Fitting a helical minibinder to a bacterial response regulator domain

A phenylalanine sits in the middle of this binding site, on a helix it shares with other phenylalanines, methionines and glutamates. It belongs to the target, a bacterial response regulatory domain-containing protein. Every structure and every effect on binding described here is computed, not measured.

The target sequence: MSKKILIVEDEQEFFFFYEMMLEDTDYTIVHALDGKQALEMIETEKPDLIILDLLLDKLPGDEFLKQLKSSPPYKDIPVIVASSFSPHSNKTIFEIDPDVSYLEKPFTQERLMEVIKRKIE

The starting minibinder, 88 residues long: SRDERAYERFKRVMKKLLKRAEASETEAEYLRTKRQVEAVMAEALERIKEPKVRRSLVRLIELFKDWMVVASAEGRAATRRRRARTGQ

This is the structural model for those sequences.
Amino acid sequence: MSKKILIVEDEQEFFFFYEMMLEDTDYTIVHALDGKQALEMIETEKPDLIILDLLLDKLPGDEFLKQLKSSPPYKDIPVIVASSFSPHSNKTIFEIDPDVSYLEKPFTQERLMEVIKRKIE
Amino acid sequence: SRDERAYERFKRVMKKLLKRAEASETEAEYLRTKRQVEAVMAEALERIKEPKVRRSLVRLIELFKDWMVVASAEGRAATRRRRARTGQ
């Protein structure tokens, strides 16, 4: 069975980059445009991994992460945070999810695949 | 529309060029691909006028430029590591 990755990204152009980078993989990609949609999609899609942008409309990414980690059915889903800001600018996400991985934009396909494999294995 | 078709063609061509840039083994190969990328971007900017399509084009070009910088550095580093291990 292929692993399913939920990408939470409000920018269509950046989502095209995820599609391009993951095109030759066996992963199934599903896309949420904001944190509220992502919460709904977790229930229906049951993803194996979430790649989360922190700067989202409607429900900010850190609030989404808080809600995810407070929900026992979903709290163990691995999360990669992708952001244009350094990890030092977003220290609270590590308090919310000590196991979160941080991927600073811009990143290469090789770096993206490395982090995904480490989280999904 | 004509501009939407041009944008879809731009995305297809750019995807191929980015894969080529990532696979570059020499600086000469990378720079040749970079010039092709720049030419494709310039042509698309000249051709595409519809405001909605043009906003997407401009943004995607910004992202491609950022990616090219990172891909160049990582690609050259990876090539040097391979050559050191194999004695090439």

That central residue is the target's Phe17. The binder's third helix lies across it and continues toward the target's Pro106 loop, while the first helix faces the target's Phe16, Met20 and Glu23. Each mutant is built on and compared with the reference, the best design so far, and all replacements are in the binder.

The first mutant is Tyr7Asn/Ser56Phe/Leu60Arg. Tyr7 grazes the target's Glu13, Ser56 hydrogen-bonds to it, and Leu60 rests against target Glu13, Phe16 and Phe17. The result is a large predicted loss, with no reliable bound structure. A charge among the aromatic rings is a plausible cause, though the replacements cannot be separated.

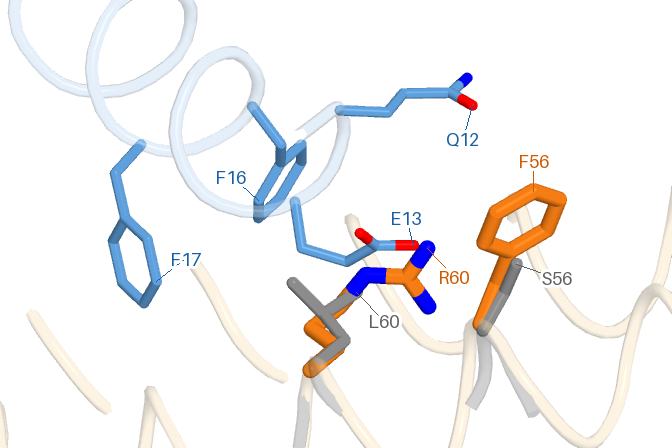
Leu60Arg and Ser56Phe, with old side chains in gray and new in orange, beside target Glu13, Phe16 and Phe17 in blue. Throughout, dashed lines are the polar contacts of just the one model drawn; only those that persist from model to model count as bonds in the text.

In Tyr7Phe/Glu22Ser/Val70Ala, Tyr7 starts near target Glu13, Glu22 brushes target Gln109 and Glu110, and Val70 sits on target Pro106 and Thr108. The ranking hardly moves. Ala70 keeps only the Pro106 contact, suggesting that a small side chain can suffice there.

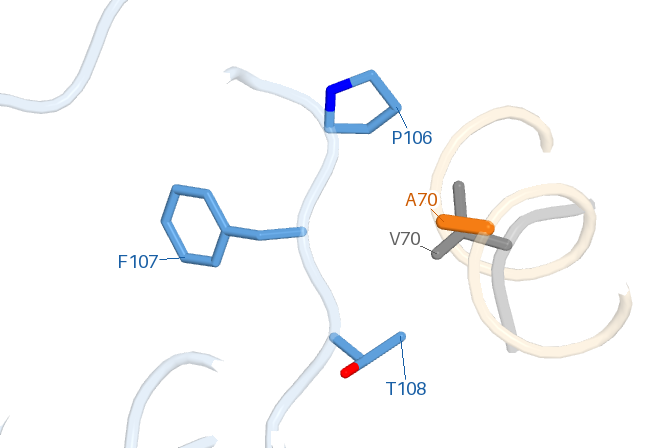
Val70Ala beside target Pro106, Phe107 and Thr108.

Tyr7Phe/Leu18Ala/Ser56Asn alters two neighbors of target Glu13 and the leucine that leans on target Met20. It comes out level with the reference. Ala18 still reaches Met20, while Asn56 loses the serine's hydrogen bond, which therefore looks dispensable.

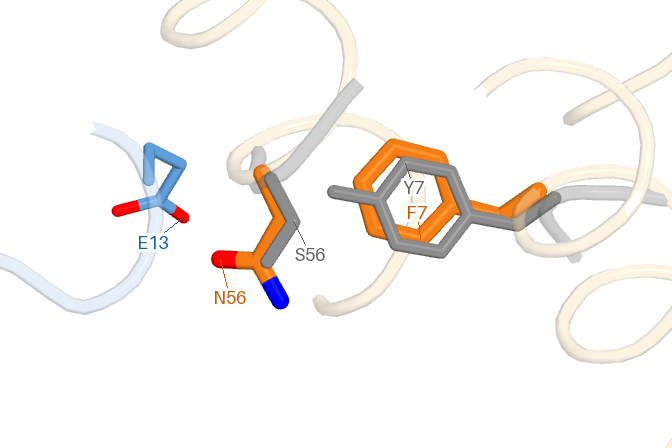
Ser56Asn and Tyr7Phe around target Glu13.

Lys11Leu/Leu60Tyr changes two residues that touch the target's Phe16, with Leu60 also covering Phe17. This mutant ranks far lower and cannot be placed on the target with confidence. Position 60 may be too snug for a larger, more polar side chain, although losing Lys11 could also contribute.

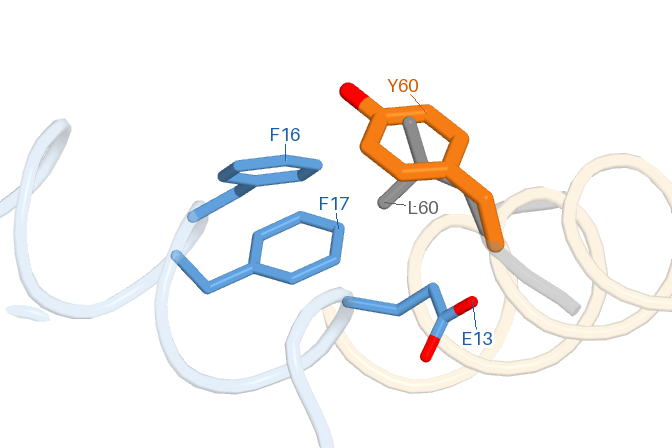
Leu60Tyr with target Glu13, Phe16 and Phe17.

Arg59Ala/Val70Leu removes a salt bridge to target Glu11 and enlarges the valine on the target's Pro106 loop. The pair is predicted to diminish binding sharply, and no dependable complex emerges. Either the missing charge pair or crowding at the loop could be responsible.

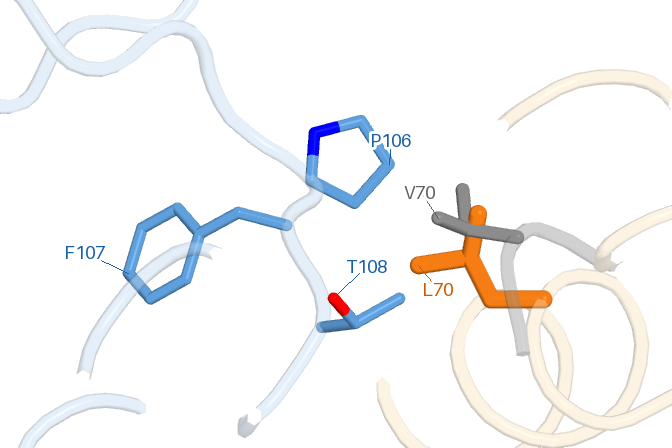
Val70Leu at target Pro106, Phe107 and Thr108.

In Ser56Ala/Ile61Val/Glu74Val, the serine hydrogen-bonds to target Glu13, the glutamate does so to target Thr108, and the isoleucine has no lasting contact. The mutant ranks lower. Val74 still touches Thr108, but both hydrogen bonds disappear and binder Trp67 leaves target Met21, losses that may add up.

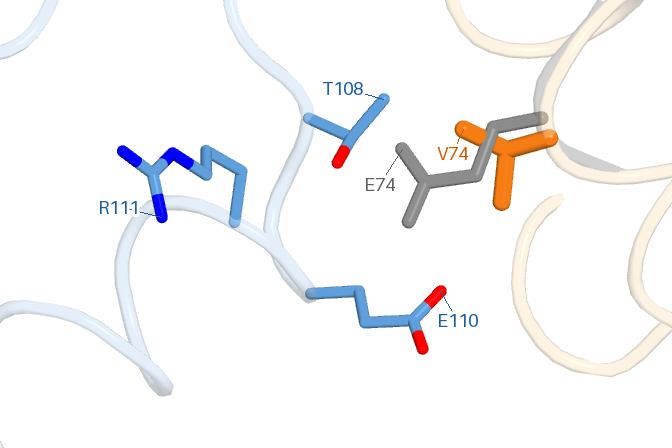
Glu74Val near target Thr108, Glu110 and Arg111.

Ala73Pro/Arg83Ala changes two fourth-helix residues, neither in steady contact with the target. It brings a large predicted gain and becomes the reference. The new residues have little direct contact, but binder Trp67 now also meets target Phe14, Lys105 and Pro106. Proline may adjust the start of the helix, or removing arginine may ease repulsion from target Arg111.

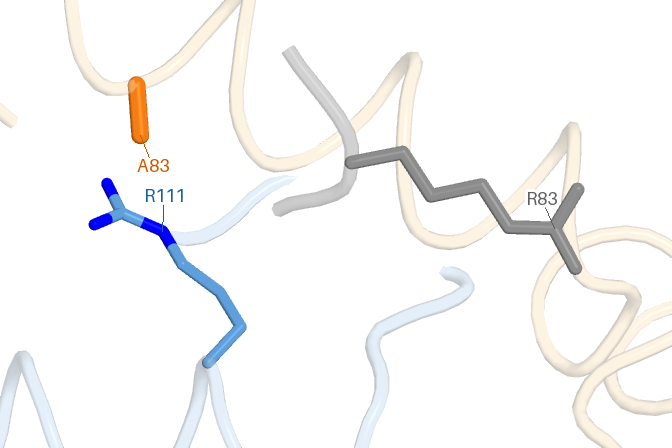
Arg83Ala near target Arg111, with the old binder laid onto the new pose.

Lys15Tyr/Arg76Met replaces a lysine that lies on target Met20 and pairs with target Glu23, plus an arginine skimming target Thr108. It falls far behind in the prediction. Tyr15 reaches target Phe16, Met20 and Met21, but neither it nor binder Lys19 bridges to Glu23, and binder Leu18 leaves Met20. The extra packing seems a poor trade for those charge pairs.

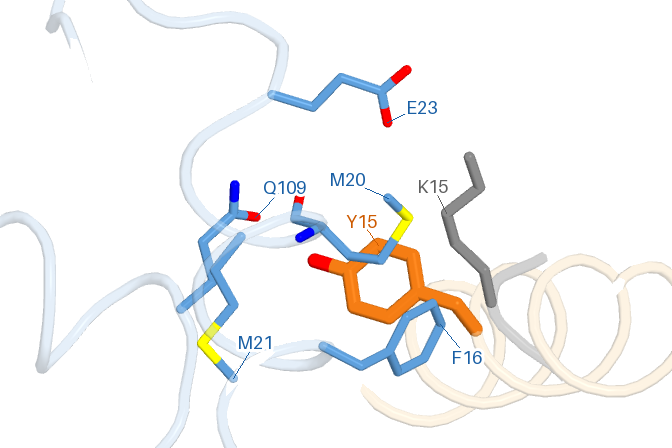
Lys15Tyr among target Phe16, Met20, Met21 and Glu23.

In Lys11Val/Leu60Arg/Thr79Tyr, Lys11 starts on target Phe16, Leu60 on target Glu13 and Phe17, and Thr79 on target Arg111. A large predicted loss follows, without a trustworthy pose. The recurrence points to Leu60, though it is never replaced alone.

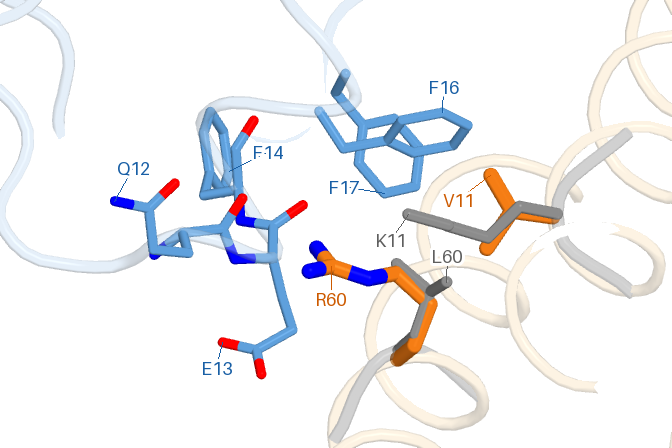
Leu60Arg and Lys11Val near target Glu13, Phe16 and Phe17, with the mutant laid onto the earlier design's pose.

Leu18Trp/Val40Ala enlarges the residue on target Met20 and trims a second-helix valine with no stable target contact. It ranks higher, and both replacements carry forward. Trp18 spans target Met20 and Met21, and binder Thr79 gains target Thr108. Covering the methionines may help, but an indirect effect of Ala40 is also possible.

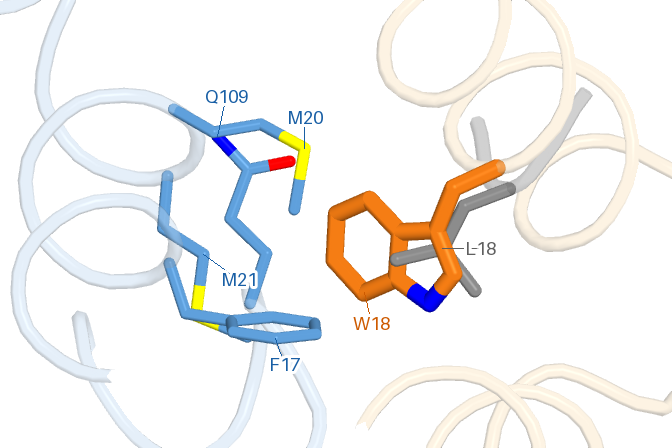
Leu18Trp beside target Phe17, Met20 and Met21.

Lys11His/Trp18Ser/Ala83Glu changes residues resting on the target's Phe16, methionine pair and Arg111, respectively. The mutant comes out behind in the prediction. Glu83 forms a salt bridge with Arg111 but sits near the like-charged target Glu114. Ser18 misses Met21, and binder Trp67 loses target Phe14, Lys105 and Pro106, which probably outweighs the new bridge.

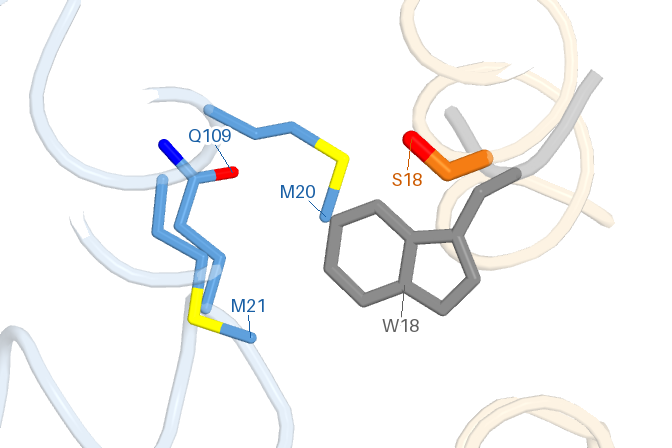
Trp18Ser with target Met20, Met21 and Gln109.

In Asp66Met/Arg82Lys/Gln88Glu, Asp66 and Arg82 lightly touch the target's Pro106 region, while terminal Gln88 hydrogen-bonds to target Tyr102, Arg111 and Arg118. Predicted binding is essentially unchanged. Lys82 pairs with target Glu104 and Glu88 with Arg111, but such peripheral salt bridges may be worth little in water.

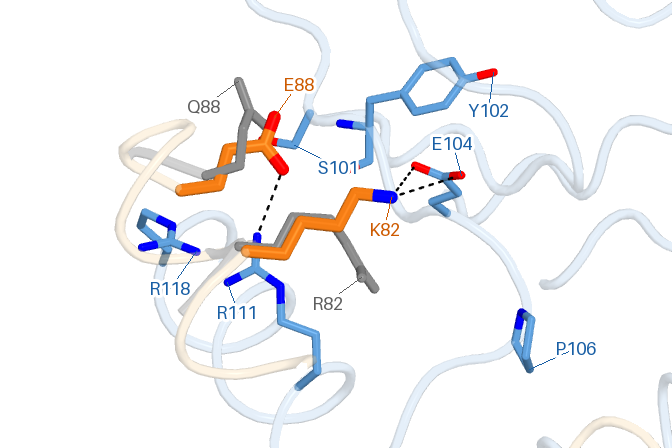
Gln88Glu and Arg82Lys near target Tyr102, Glu104, Arg111 and Arg118.

Arg59Tyr/Thr79His replaces the partner of target Glu11 and the threonine against target Thr108 and Arg111. It ranks much lower. Tyr59 offers Glu11 a hydrogen bond in place of a salt bridge, and His79 meets target Phe107 and Arg111. Lost charge at 59 or added bulk at 79 could explain the drop.

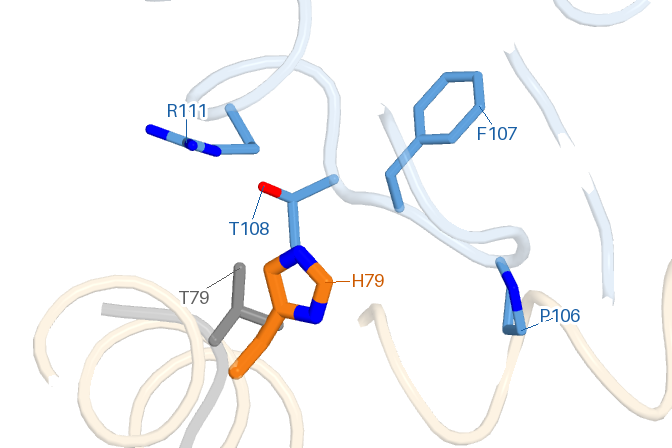
Thr79His beside target Phe107, Thr108 and Arg111.

Glu22Tyr/Arg80Tyr exchanges a glutamate that hydrogen-bonds to the backbone of target Gln109 and an arginine paired with target Glu110. The predicted loss is large. Tyr22 hydrogen-bonds to Glu110, but Tyr80 only grazes it, and binder Trp67 loses its bond to the backbone of target Phe107. Again, a neutral ring may be a poor substitute for a charge.

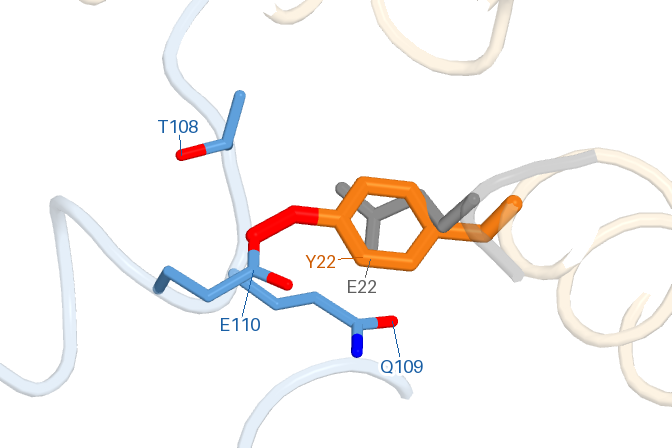
Glu22Tyr near target Thr108, Gln109 and Glu110.

In Leu63Ile/Asp66Phe, the leucine nestles against target Glu13, Phe14 and Phe17, and the aspartate just reaches target Pro106. The pair is predicted to diminish binding. Ile63 keeps the same partners and Phe66 settles on target Lys105 and Pro106, so the contacts do not explain the result.

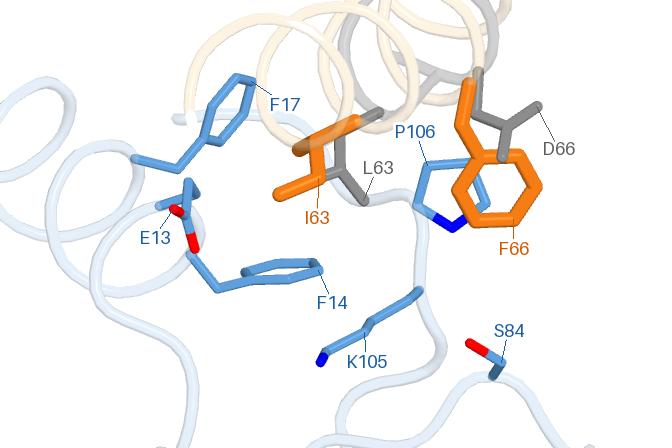
Leu63Ile and Asp66Phe with target Phe14, Phe17, Lys105 and Pro106.

Arg59Asp/Leu63Ile repeats that leucine replacement and reverses the charge paired with target Glu11. It ranks lower. Ile63 again keeps its neighbors, while Asp59 loses the salt bridge and lies near target Glu13. Repulsion is a reasonable explanation, though isoleucine's branching could matter too.

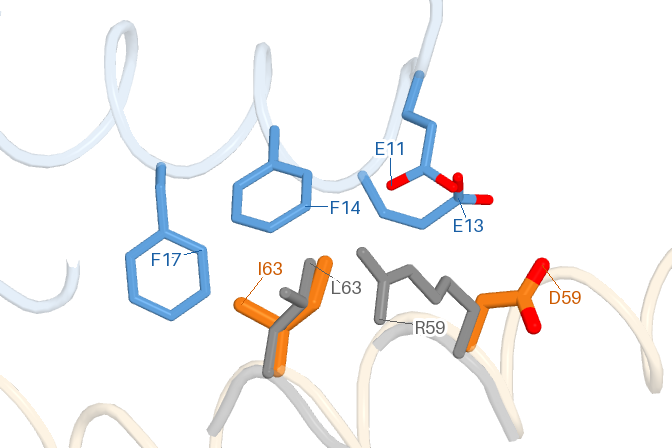
Leu63Ile and Arg59Asp facing target Glu11, Glu13, Phe14 and Phe17.

Phe64Ile/Gln88Arg replaces a ring covering target Phe16, Phe17 and Met20, along with the hydrogen-bonded terminal glutamine. The outcome is a predicted loss. Ile64 scarcely reaches Phe17, Arg88 keeps only its backbone bond to target Arg118, and binder Lys15 loses target Glu23. Thinner packing and lost polar contacts may both count.

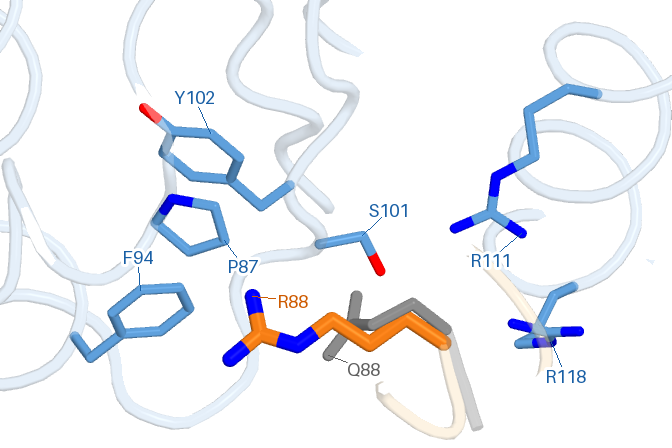
Gln88Arg near target Tyr102, Arg111 and Arg118.

Gly87Tyr/Gln88Ile alters the same glutamine and a glycine that brushes target Arg118. The prediction is about even. Tyr87 grazes target Arg111 and Ile88 makes no lasting contact, suggesting that the tail's hydrogen bonds contribute little.

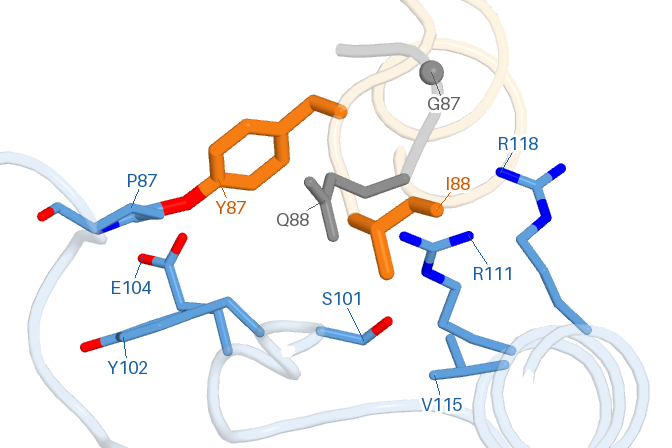
Gln88Ile and Gly87Tyr around target Tyr102, Arg111 and Arg118.

Trp18Leu/Phe64Ile/Trp67Tyr shrinks three aromatic residues. Trp18 covers the target's methionines, Phe64 its Phe16, Phe17 and Met20, and Trp67 its Phe14, Phe17 and Pro106 loop. The combination is predicted to boost binding and becomes the reference. Tyr67 lies on target Phe17, Met20 and Met21, Leu18 on Phe16 and Met20, and Ile64 on Phe17. Since Ile64 also appears in a lower-ranked mutant, these side chains probably work as a set, with Tyr67 taking over Met21 from Trp18.

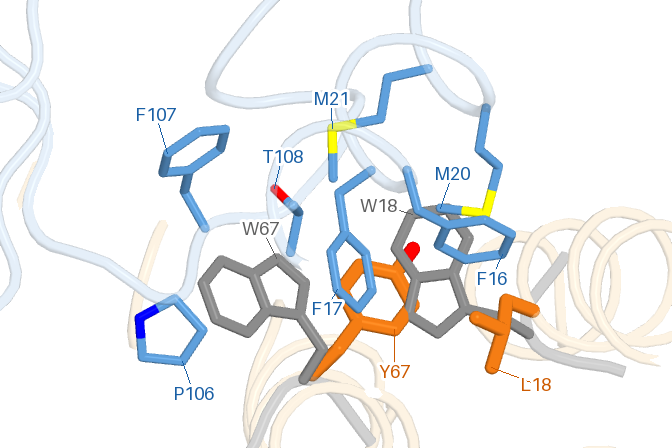
Trp67Tyr and Trp18Leu with target Phe16, Phe17, Met20 and Met21.

That mutant is the best overall and ranks far above the start, from which it differs by Val40Ala/Phe64Ile/Trp67Tyr/Ala73Pro/Arg83Ala.

Its sequence: SRDERAYERFKRVMKKLLKRAEASETEAEYLRTKRQVEAAMAEALERIKEPKVRRSLVRLIELIKDYMVVASPEGRAATRRRAARTGQ

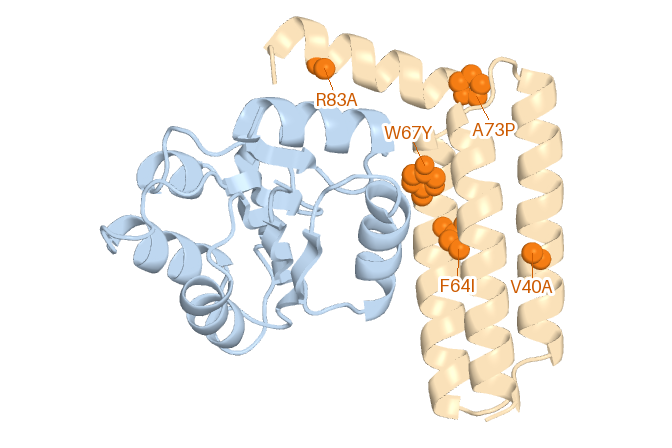
The whole final complex, with the target pale blue, the binder pale orange, and side chains that differ from the start as orange spheres.

The predictions favor a binder that closely covers the target's Phe16, Phe17, Met20 and Met21. That means leucines at binder positions 60 and 63 and a matched, largely hydrophobic set at 18, 64 and 67, here best as leucine, isoleucine and tyrosine. Valine or alanine at 70 suits the target's Pro106 loop, and proline at 73 with alanine at 83 is favored as a pair.

Around that core, the predictions favor positive side chains facing the target's acids: binder Lys15 and Lys19 toward Glu23 and Asp24, Arg59 toward Glu11, and Arg80 toward Glu110. Mutants that trade these charges for tyrosine, or put arginine or tyrosine at 60, rank far lower, so those choices look best avoided, although each comes with other replacements. The binder's tail tolerates varied side chains, and new salt bridges there bring no clear predicted gain.